# Notebook: a nanobody against a ribbon-helix-helix protein

Target, a CopG-family ribbon-helix-helix protein from Xenorhabdus: MTQDKHVRRSRLPRGMASKNPVMMRLSDDEYEELNVIAIRESRSMSSMARIIYLNAVKIALDGHVRCSNLPRRDRSKNKLVAMRLSNVELAELYLIAEREDRPISNMARILYLSSVENFR

Starting nanobody: QVQLQESGGGLVQPGGSLRLSCAASGSISSFYTVGWYRQPPGKQREWVATINRKGETAYADSVKGRFAISRDNAKNTVYLQMNDLKPEDTAVYYCNARSSTRESWGQGTQVTVSS

Structure prediction before any mutation:
């Protein structure tokens, strides 16, 4: 059946797909929420995380990141999720991270969290 | 559909400079980002530099301080100024423009750094 209106992750140039793992740490609750969404959308957690993350990137490229007040410290942030980003997607993350003066993994988590409610 | 055409590549000695151009067939201001990527011989394509509509830039560590990306909206062109070139910079250089609905790649221009 037809998939829901999630952000379509596009085809990479044939034969030149470059996979760049970007790791982010989620709390137990955040991780379980991602798992629920991923199951609903019939996707792996990594694929679903990337879709949610990319939805936020579009907004962030045109302006400031709106999730600057998200909890920075969570003692239960011990669940790792990897997203595989193309070279172009990784470049966009570096641009946003440089602008926001943040490490790339921290920036990735902030972007992901800013968009996850749109997928609930 | 916007088409991109790279130019300015060539053969240069180590320590030399080149300026690459990426000319667009339409307005480059409609894209979130325009970037340069390169594919060294026998290797995968890798990111080099990116510029957004506000003129903010980011660079791969390997080129930071030596390369500078800039844009000229009047000419619908993005430039990559490459200074202090090294043999490791030898690659085909590609331009990419990306928005929420579109992505365009150029055909590439060869840069060879050899003594």
């Amino acid at each position: 059946m037809t998939q829901d209106k999630h952000v379509r992750r596009s085809r990479l140039p044939r034969g030149m797909a470059s996979k760049n793992p970007v790791m982010m740490r989620l709390s137990d609750d955040e991780y379980e929420e991602l798992n629920v969404i991923a199951i609903r959308e019939s996707r792996s957690m990594s694929s679903m995380a990337r879709i949610i993350y990319l939805n936020a990137v579009k907004i962030a490229l045109d302006g400031h990141v709106r999730c600057s007040n998200l909890p920075r410290r969570d003692r239960s942030k011990n669940k790792l999720v990897a997203m595989r980003l193309s070279n172009v997607e990784l470049a966009e993350l570096y641009l946003i991270a440089e602008r926001e003066d943040r490490p790339i993994s921290n920036m990735a988590r902030i972007l992901y969290l800013s968009s996850v409610e749109n997928f609930r | 559909q916007v088409q991109l055409q790279e130019s300015g590549g060539g053969l240069v000695q180590p320590g030399g400079s080149l300026r690459l151009s990426c000319a667009a067939s339409g307005s480059i201001s409609s894209f979130y980002t325009v970037g340069w990527y390169r594919q060294p011989p026998g290797k995968q394509r890798e990111w080099v530099a990116t510029i957004n509509r506000k003129g903010e830039t980011a660079y791969a560590d390997s080129v930071k301080g030596r390369f500078a990306i800039s844009r000229d909206n009047a000419k619908n062109t993005v430039y990559l100024q490459m200074n202090d070139l090294k043999p490791e910079d030898t690659a085909v250089y590609y331009c990419n423009a990306r928005s929420s609905t579109r992505e365009s790649w150029g055909q590439g221009t060869q840069v060879t750094v050899s003594s």

Every structure and every binding effect below comes from a structure prediction model's scoring of the interface; none was measured.

## CDR2 at position 58, with CDR1 and CDR3 alongside

If the binder takes on A58K+N96R, its engagement with the target will likely be severely impaired. In the working design, A58 in CDR2 packs on the target's L95, and N96 in CDR3 only grazes the target's V88. The model cannot place either new side chain reliably. A likely reason is that both substitutions bring a positive charge to aliphatic neighbors. The starting design stays.

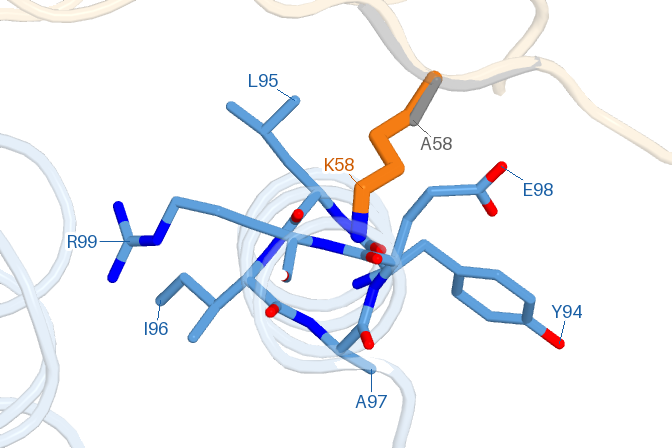
A58K laid onto the earlier design's pose near target Y94, L95 and R99, with the old side chain gray, the new one orange and the target's residues blue. Each close-up shows one of several predicted models, with close polar atoms joined by dashes; a bond that most other predictions lack is treated as absent in the text.

Note: Y32L+A58W+R98T is expected to weaken the complex with the target by a wide margin. Y32 in CDR1 packs on the target's K58, L61 and D62, A58 on its L95, and R98 in CDR3 on its V88 and E92, with a salt bridge to E92. None of the replacements gets a dependable placement. T98 has no charge to offer E92, which may contribute, but the three effects cannot be separated. The working design is unchanged.

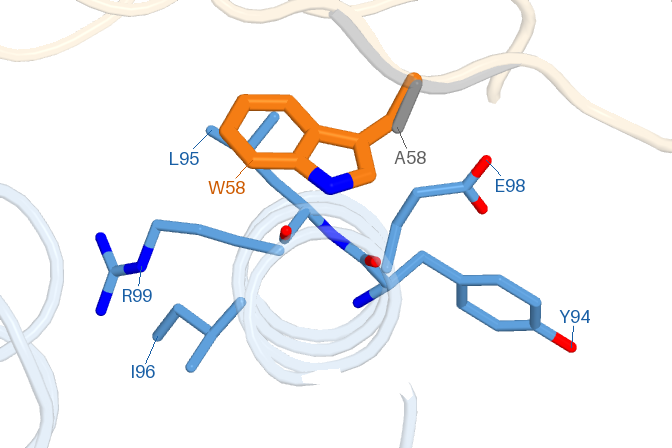
A58W laid onto the earlier design's pose, with target Y94, L95, E98 and R99.

Our calculations indicate that T33L+N52R strongly disfavors complex formation with the target. T33 in CDR1 lightly touches the target's L61, E92 and L95, while N52 in CDR2 packs on L95. The new contacts cannot be read with confidence. R52 probably sets a bulky charge against aliphatic L95; what L33 does alone remains unknown. The starting design is kept.

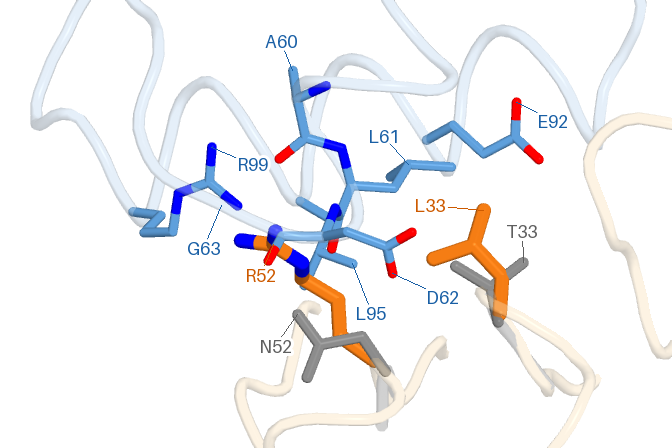
T33L and N52R laid onto the earlier design's pose, with target L61, D62, E92 and L95.

## CDR2 and CDR3 beside D62, R99 and K58

Variant R53F+E56N+S100T behaves, in prediction, as a binder roughly equivalent to the working design. R53 in CDR2 starts with a salt bridge to the target's D62; F53 packs on L61 and D62 instead. E56 packs on the target's R99, whereas N56 only brushes L95 and R99. T100 in CDR3 keeps S100's packing on the target's K58. Aromatic contact at 53 may offset the lost charge pair. Without a clear gain, the substitutions are not carried forward.

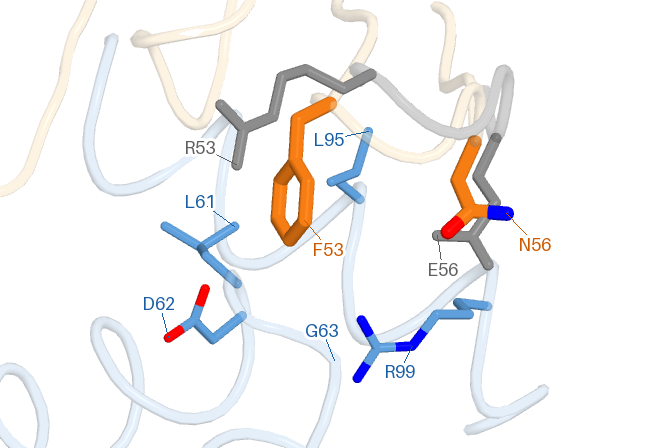
R53F and E56N beside target L61, D62, L95 and R99.

Record for R53L+R98F+S100K. Predicted outcome: a plain loss of affinity. R53 and R98 hold salt bridges to the target's D62 and E92, and S100 packs on its K58. The model commits to no placement for the new side chains. K100 would probably face a like charge on the target's K58, while L53 and F98 cannot replace the two charge pairs. The working design stands.

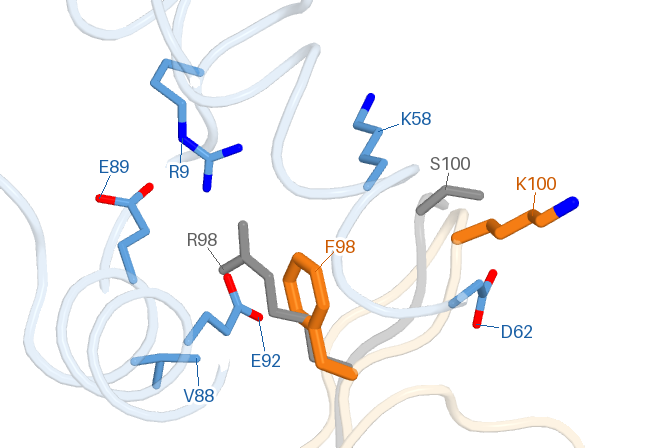
R98F and S100K laid onto the earlier design's pose, with target K58, V88 and E92.

If the binder takes on Y32R+K54R+S100R, its engagement with the target will likely be severely impaired. Y32 and S100 both pack on the target's K58, and K54 in CDR2 lightly touches its D62 and G63. No trustworthy contacts emerge for the three arginines. Two of them replace neutral residues next to K58, so charge repulsion is a reasonable suspect. The substitutions are dropped.

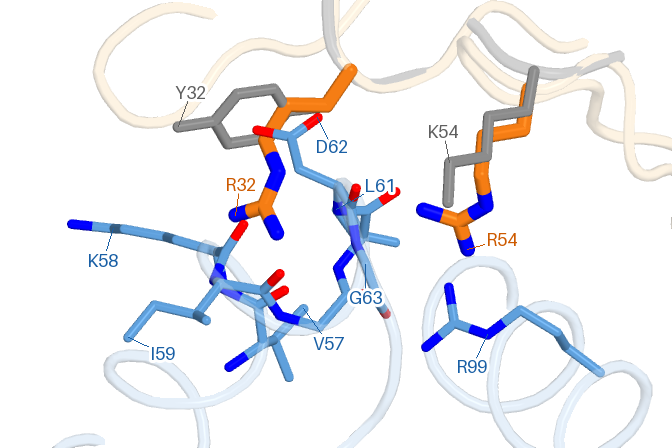
Y32R and K54R laid onto the earlier design's pose, with target K58, L61, D62 and G63.

## CDR1 position 33 and CDR3 position 98 near E92

Note: T33K+R53N is expected to weaken the complex with the target substantially. T33 sits lightly against the target's L61, E92 and L95, and R53 pairs with D62. The model leaves K33 and N53 without a reliable position. K33 could in principle meet E92, but it also brings a charge next to L61 and L95, which may be costly. The starting design remains in place.

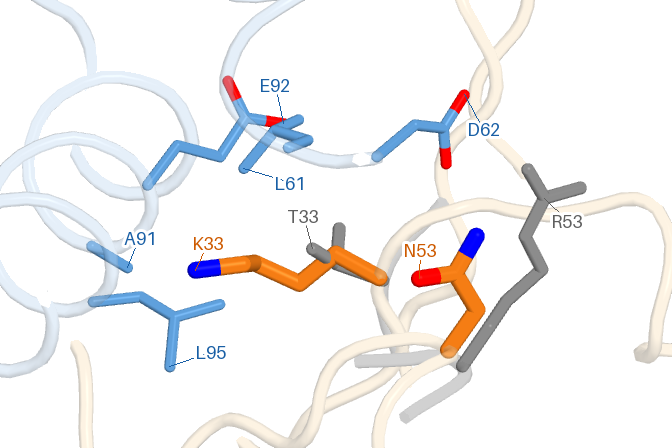
T33K and R53N laid onto the earlier design's pose, with target L61, D62, E92 and L95.

Our calculations indicate that T33S+R98Q+S100W strongly disfavors complex formation with the target. T33 lightly touches L61, E92 and L95 on the target, R98 packs on V88 and E92 and pairs with E92, and S100 packs on K58. The new contacts are too uncertain to interpret. Q98 is neutral and cannot restore the salt bridge, one plausible cause among three substitutions. Nothing is carried forward.

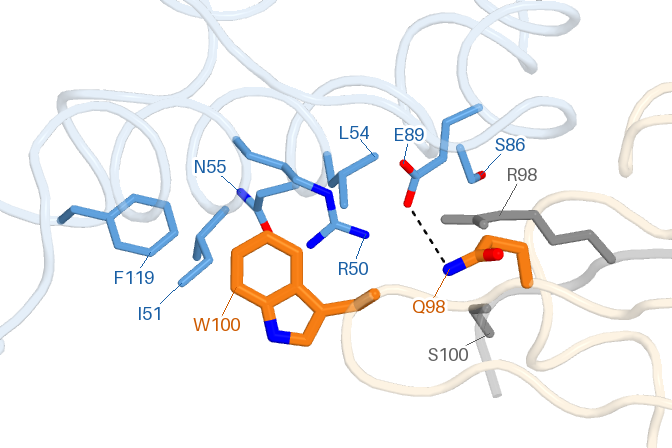
R98Q and S100W with target R50, L54, S86 and E89.

Variant R53L+T57V+R98K behaves as a compromised binder in the model, by a plain margin. R53 pairs with the target's D62, T57 in CDR2 skims L95 and E98, and R98 engages V88 and E92. None of the three new residues settles into a confident placement. K98 keeps the positive charge, so charge loss at 98 cannot be the explanation, and the contacts offer no other. The working design stays.

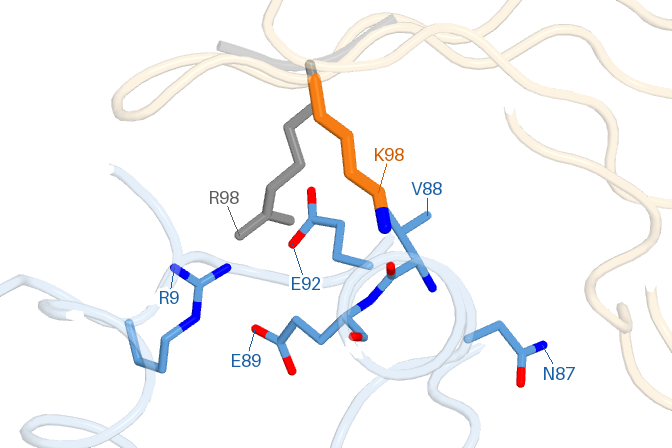
R98K laid onto the earlier design's pose, with target V88, E89 and E92.

## CDR2 along L95, E98 and R99

Record for R53S+A58V. Predicted outcome: little or no change in affinity. S53 makes no lasting contact, so the salt bridge to the target's D62 is gone. V58 packs on Y94 as well as L95. Elsewhere, T33 gains an H-bond to the target's E92, R98 gains a salt bridge to E89, and Y37 in the framework loses its packing on A91. The added aliphatic surface at 58 may help balance the loss at 53. The starting design is still the one to build on.

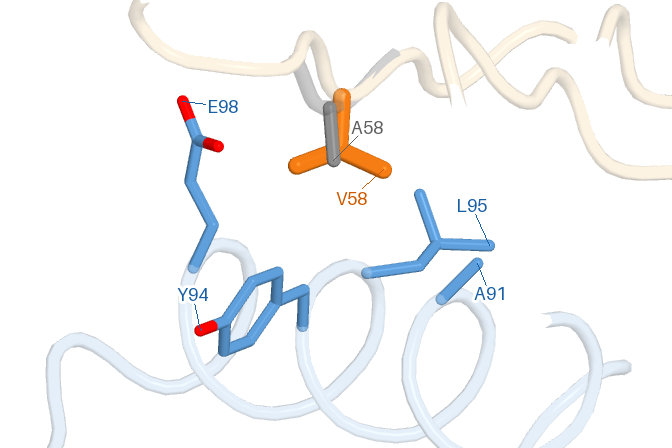
A58V beside target A91, Y94, L95 and E98.

If the binder takes on Y32T+E56L+T57S, its engagement with the target will likely be enhanced. T32 retains only a light touch on the target's L61, and S57 skims L95 and E98 as T57 did. E56 packs on R99 alone; L56 packs on L95, E98 and R99. The pose shifts: A58 gains packing on Y94, while Y37 loses A91, R53 loses its salt bridge to D62 and R98 loses its packing on E92. Leucine's aliphatic surface plausibly suits L95, though the substitutions came together. All three enter the new working design.

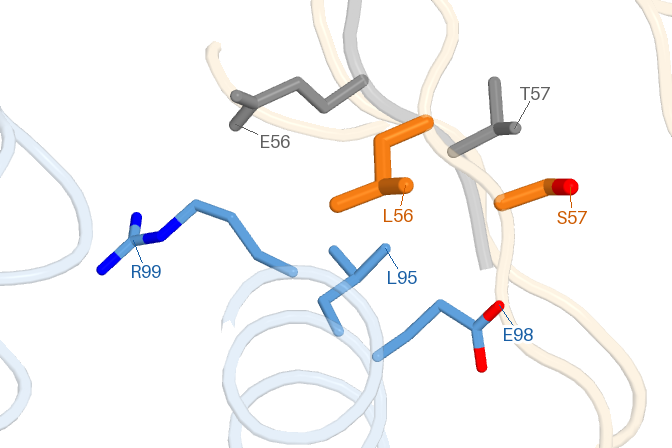
E56L and T57S beside target L95, E98 and R99.

Note: T33S+L56E+A58V is expected to weaken the complex with the target, by a plain margin. S33 gains an H-bond to the target's E92, but E56 keeps only R99, and V58 packs on L95 without Y94. The pose moves again, restoring the salt bridge from R53 to D62 and adding packing of R98 on E92 and W105 on V88. A charged glutamate probably covers L95 less well than leucine. The working design keeps T33, L56 and A58.

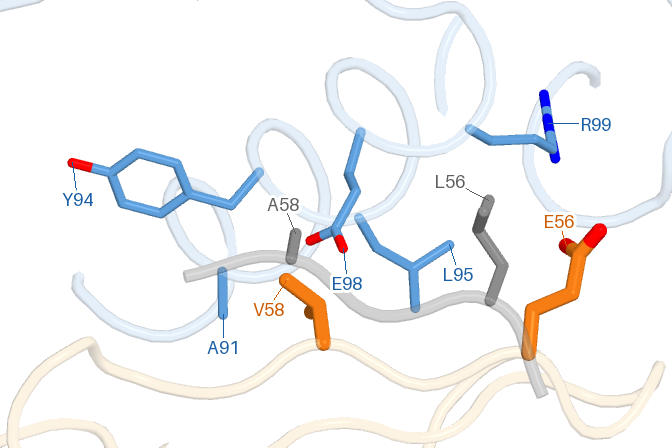
L56E and A58V beside target Y94, L95, E98 and R99.

Our calculations indicate that N52D+R53P favors complex formation with the target. N52 and D52 both barely reach the target's L95, and neither R53 nor P53 holds a steady contact. R53 had already lost its partner D62 in this working design, so proline gives up no salt bridge. The contacts do not explain the gain, nor do they divide it between the two positions. D52 and P53 are carried forward.

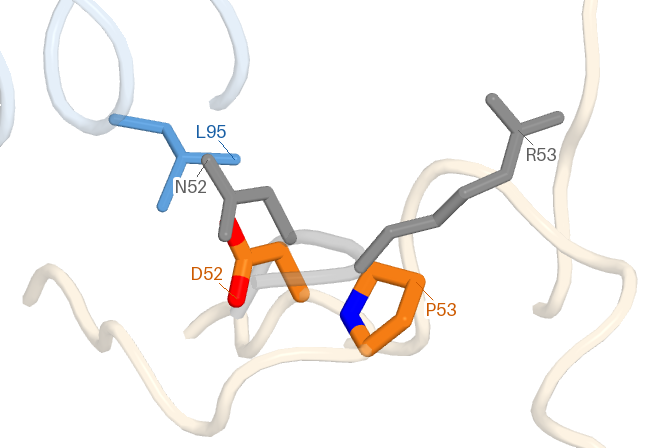
N52D and R53P, with target L95.

Variant D52T+L56E+S57T behaves as a compromised binder in the model. T52 packs on the target's L95, where D52 only touched it, and T57 keeps the light contacts of S57. E56 forms a salt bridge with R99 but gives up L56's packing on L95 and E98, and the pose shifts. One charge pair may not repay the lost aliphatic contact. The working design is unchanged.

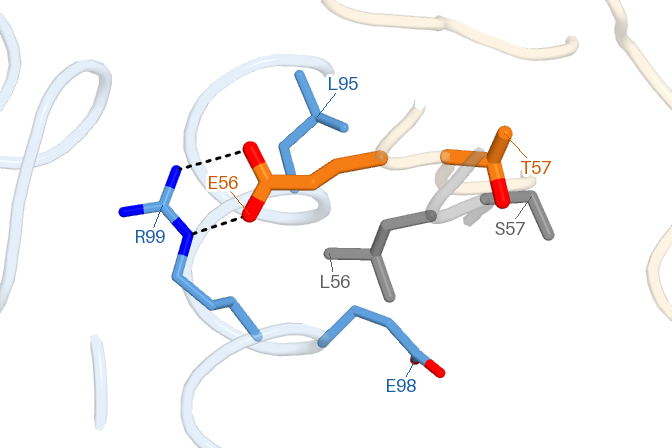
L56E and S57T beside target L95, E98 and R99.

Record for D52S+P53R+A58V. Predicted outcome: a plain loss of affinity. S52 packs on the target's L95, R53 recovers the salt bridge to D62, and V58 adds E98 to its packing on Y94 and L95. As the pose shifts, Q44 gains an H-bond to S18, R98 packs on E92 and S100 on K58; W47 loses L90, and the binder's D61 loses its H-bond to Y94. Contacts are largely gained, so they do not explain the drop. D52, P53 and A58 stay.

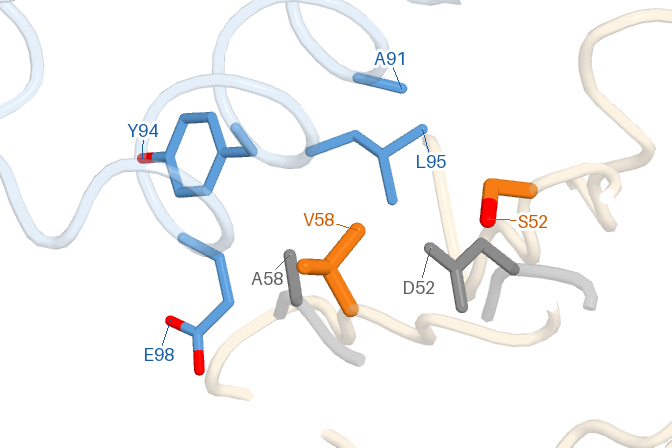
D52S and A58V beside target A91, Y94, L95 and E98.

If the binder takes on D52N+L56I, its engagement with the target will likely be severely impaired. N52 packs on the target's L95. I56 holds L95 and R99 but loses E98, and in the shifted pose the binder's D61 no longer H-bonds to Y94. These modest changes do not account for so large a loss. Neither substitution is kept.

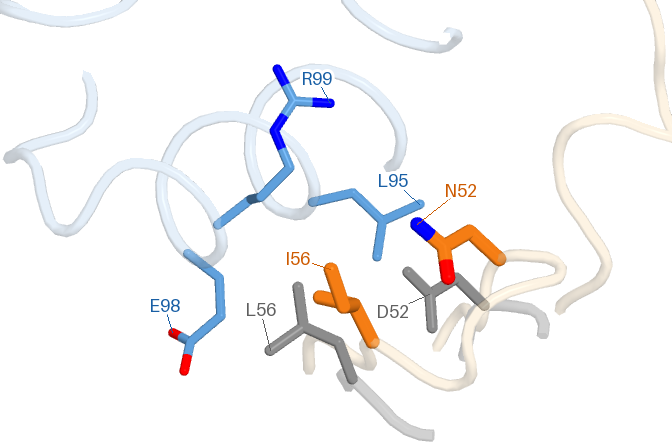
D52N and L56I beside target L95, E98 and R99.

## CDR1, CDR2 and CDR3 around L95 and E92

Note: T33I+L56I+R98H is expected to strengthen the complex with the target. T33 barely touches the target's L95, whereas I33 packs on it. I56 packs on L95 and E98, letting go of R99. H98 still packs on V88 and exchanges the salt bridge to E92 for an H-bond. T50 in CDR2 newly packs on A91 and L95, while A58 loses L95 and D61 its H-bond to Y94. Isoleucine's greasy surface at 33 likely helps, though no variant isolates it. All three substitutions join the working design.

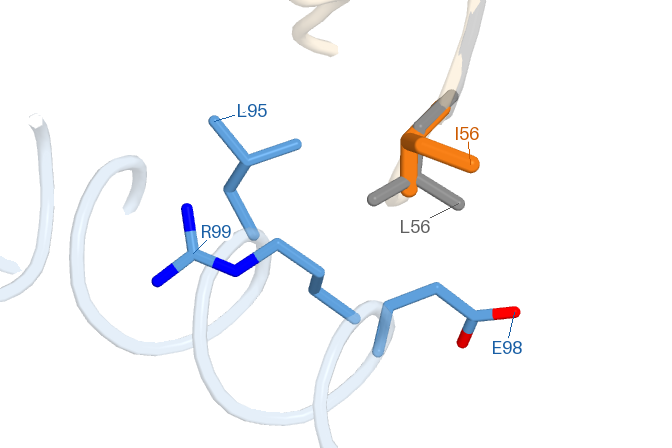
L56I beside target L95, E98 and R99.

Our calculations indicate that I33S+D52E+S57P strongly disfavors complex formation with the target. The binder adopts a different pose: S33 barely meets the target's N20, E52 barely meets S18, and P57 has no steady contact. I33 and D52 had both packed on L95. Small, polar S33 cannot supply the same aliphatic surface, a likely part of the loss. The working design keeps I33, D52 and S57.

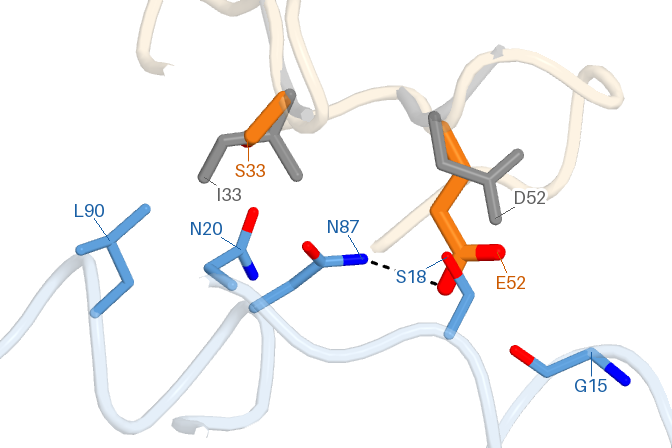
I33S and D52E, with the old binder laid onto the new pose and target S18, N20, N87 and L90 drawn.

## The assembled interface

The best design overall is the variant that introduced I33, I56 and H98 on top of T32, D52, P53 and S57. It is predicted to bind far better than the starting nanobody, with moderate confidence in its interface.

Final design: QVQLQESGGGLVQPGGSLRLSCAASGSISSFTIVGWYRQPPGKQREWVATIDPKGISAYADSVKGRFAISRDNAKNTVYLQMNDLKPEDTAVYYCNAHSSTRESWGQGTQVTVSS

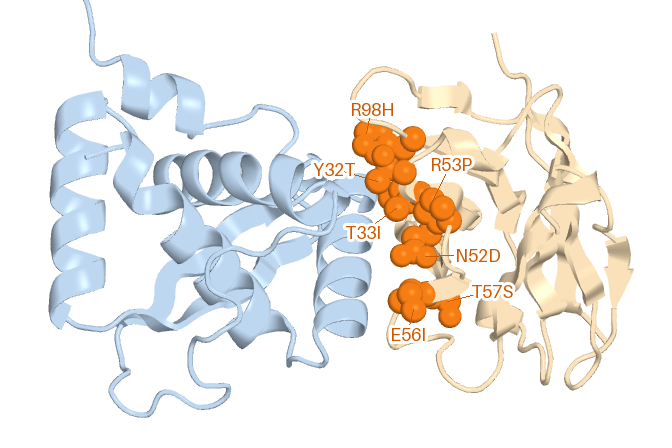
The whole final complex, with the target pale blue, the binder pale orange and the side chains that differ from the start shown as orange spheres.

## What this target wants from a binder

The predictions favor an aliphatic patch around the target's L95. Position 56 does best with leucine or isoleucine, although isoleucine also appears in one heavy loss; both returns to glutamate fall. Isoleucine at 33 packs on L95, while variants with leucine, lysine or serine there lose ground, always alongside other changes.

Position 58 favors small alanine: lysine and tryptophan accompany large losses, and valine never brings a gain. Aspartate at 52 is worth keeping, since every variant replacing it falls, even with glutamate, for reasons the contacts leave open.

Position 98 should reach V88 and E92. Arginine and histidine both do so in the working designs, whereas variants with threonine, phenylalanine, glutamine or lysine decline. The salt bridge from R53 to D62 looks expendable: phenylalanine and serine roughly hold level, and proline belongs to a gain. Near the target's K58, extra positive charge at 32 or 100 is best avoided.

The framework supplies the rest: Y37 packs on N87 and V88, W47 on N87, L90, A91 and Y94, and the backbone of R45 H-bonds to N87. None of these was varied, so their importance is inferred from contacts alone.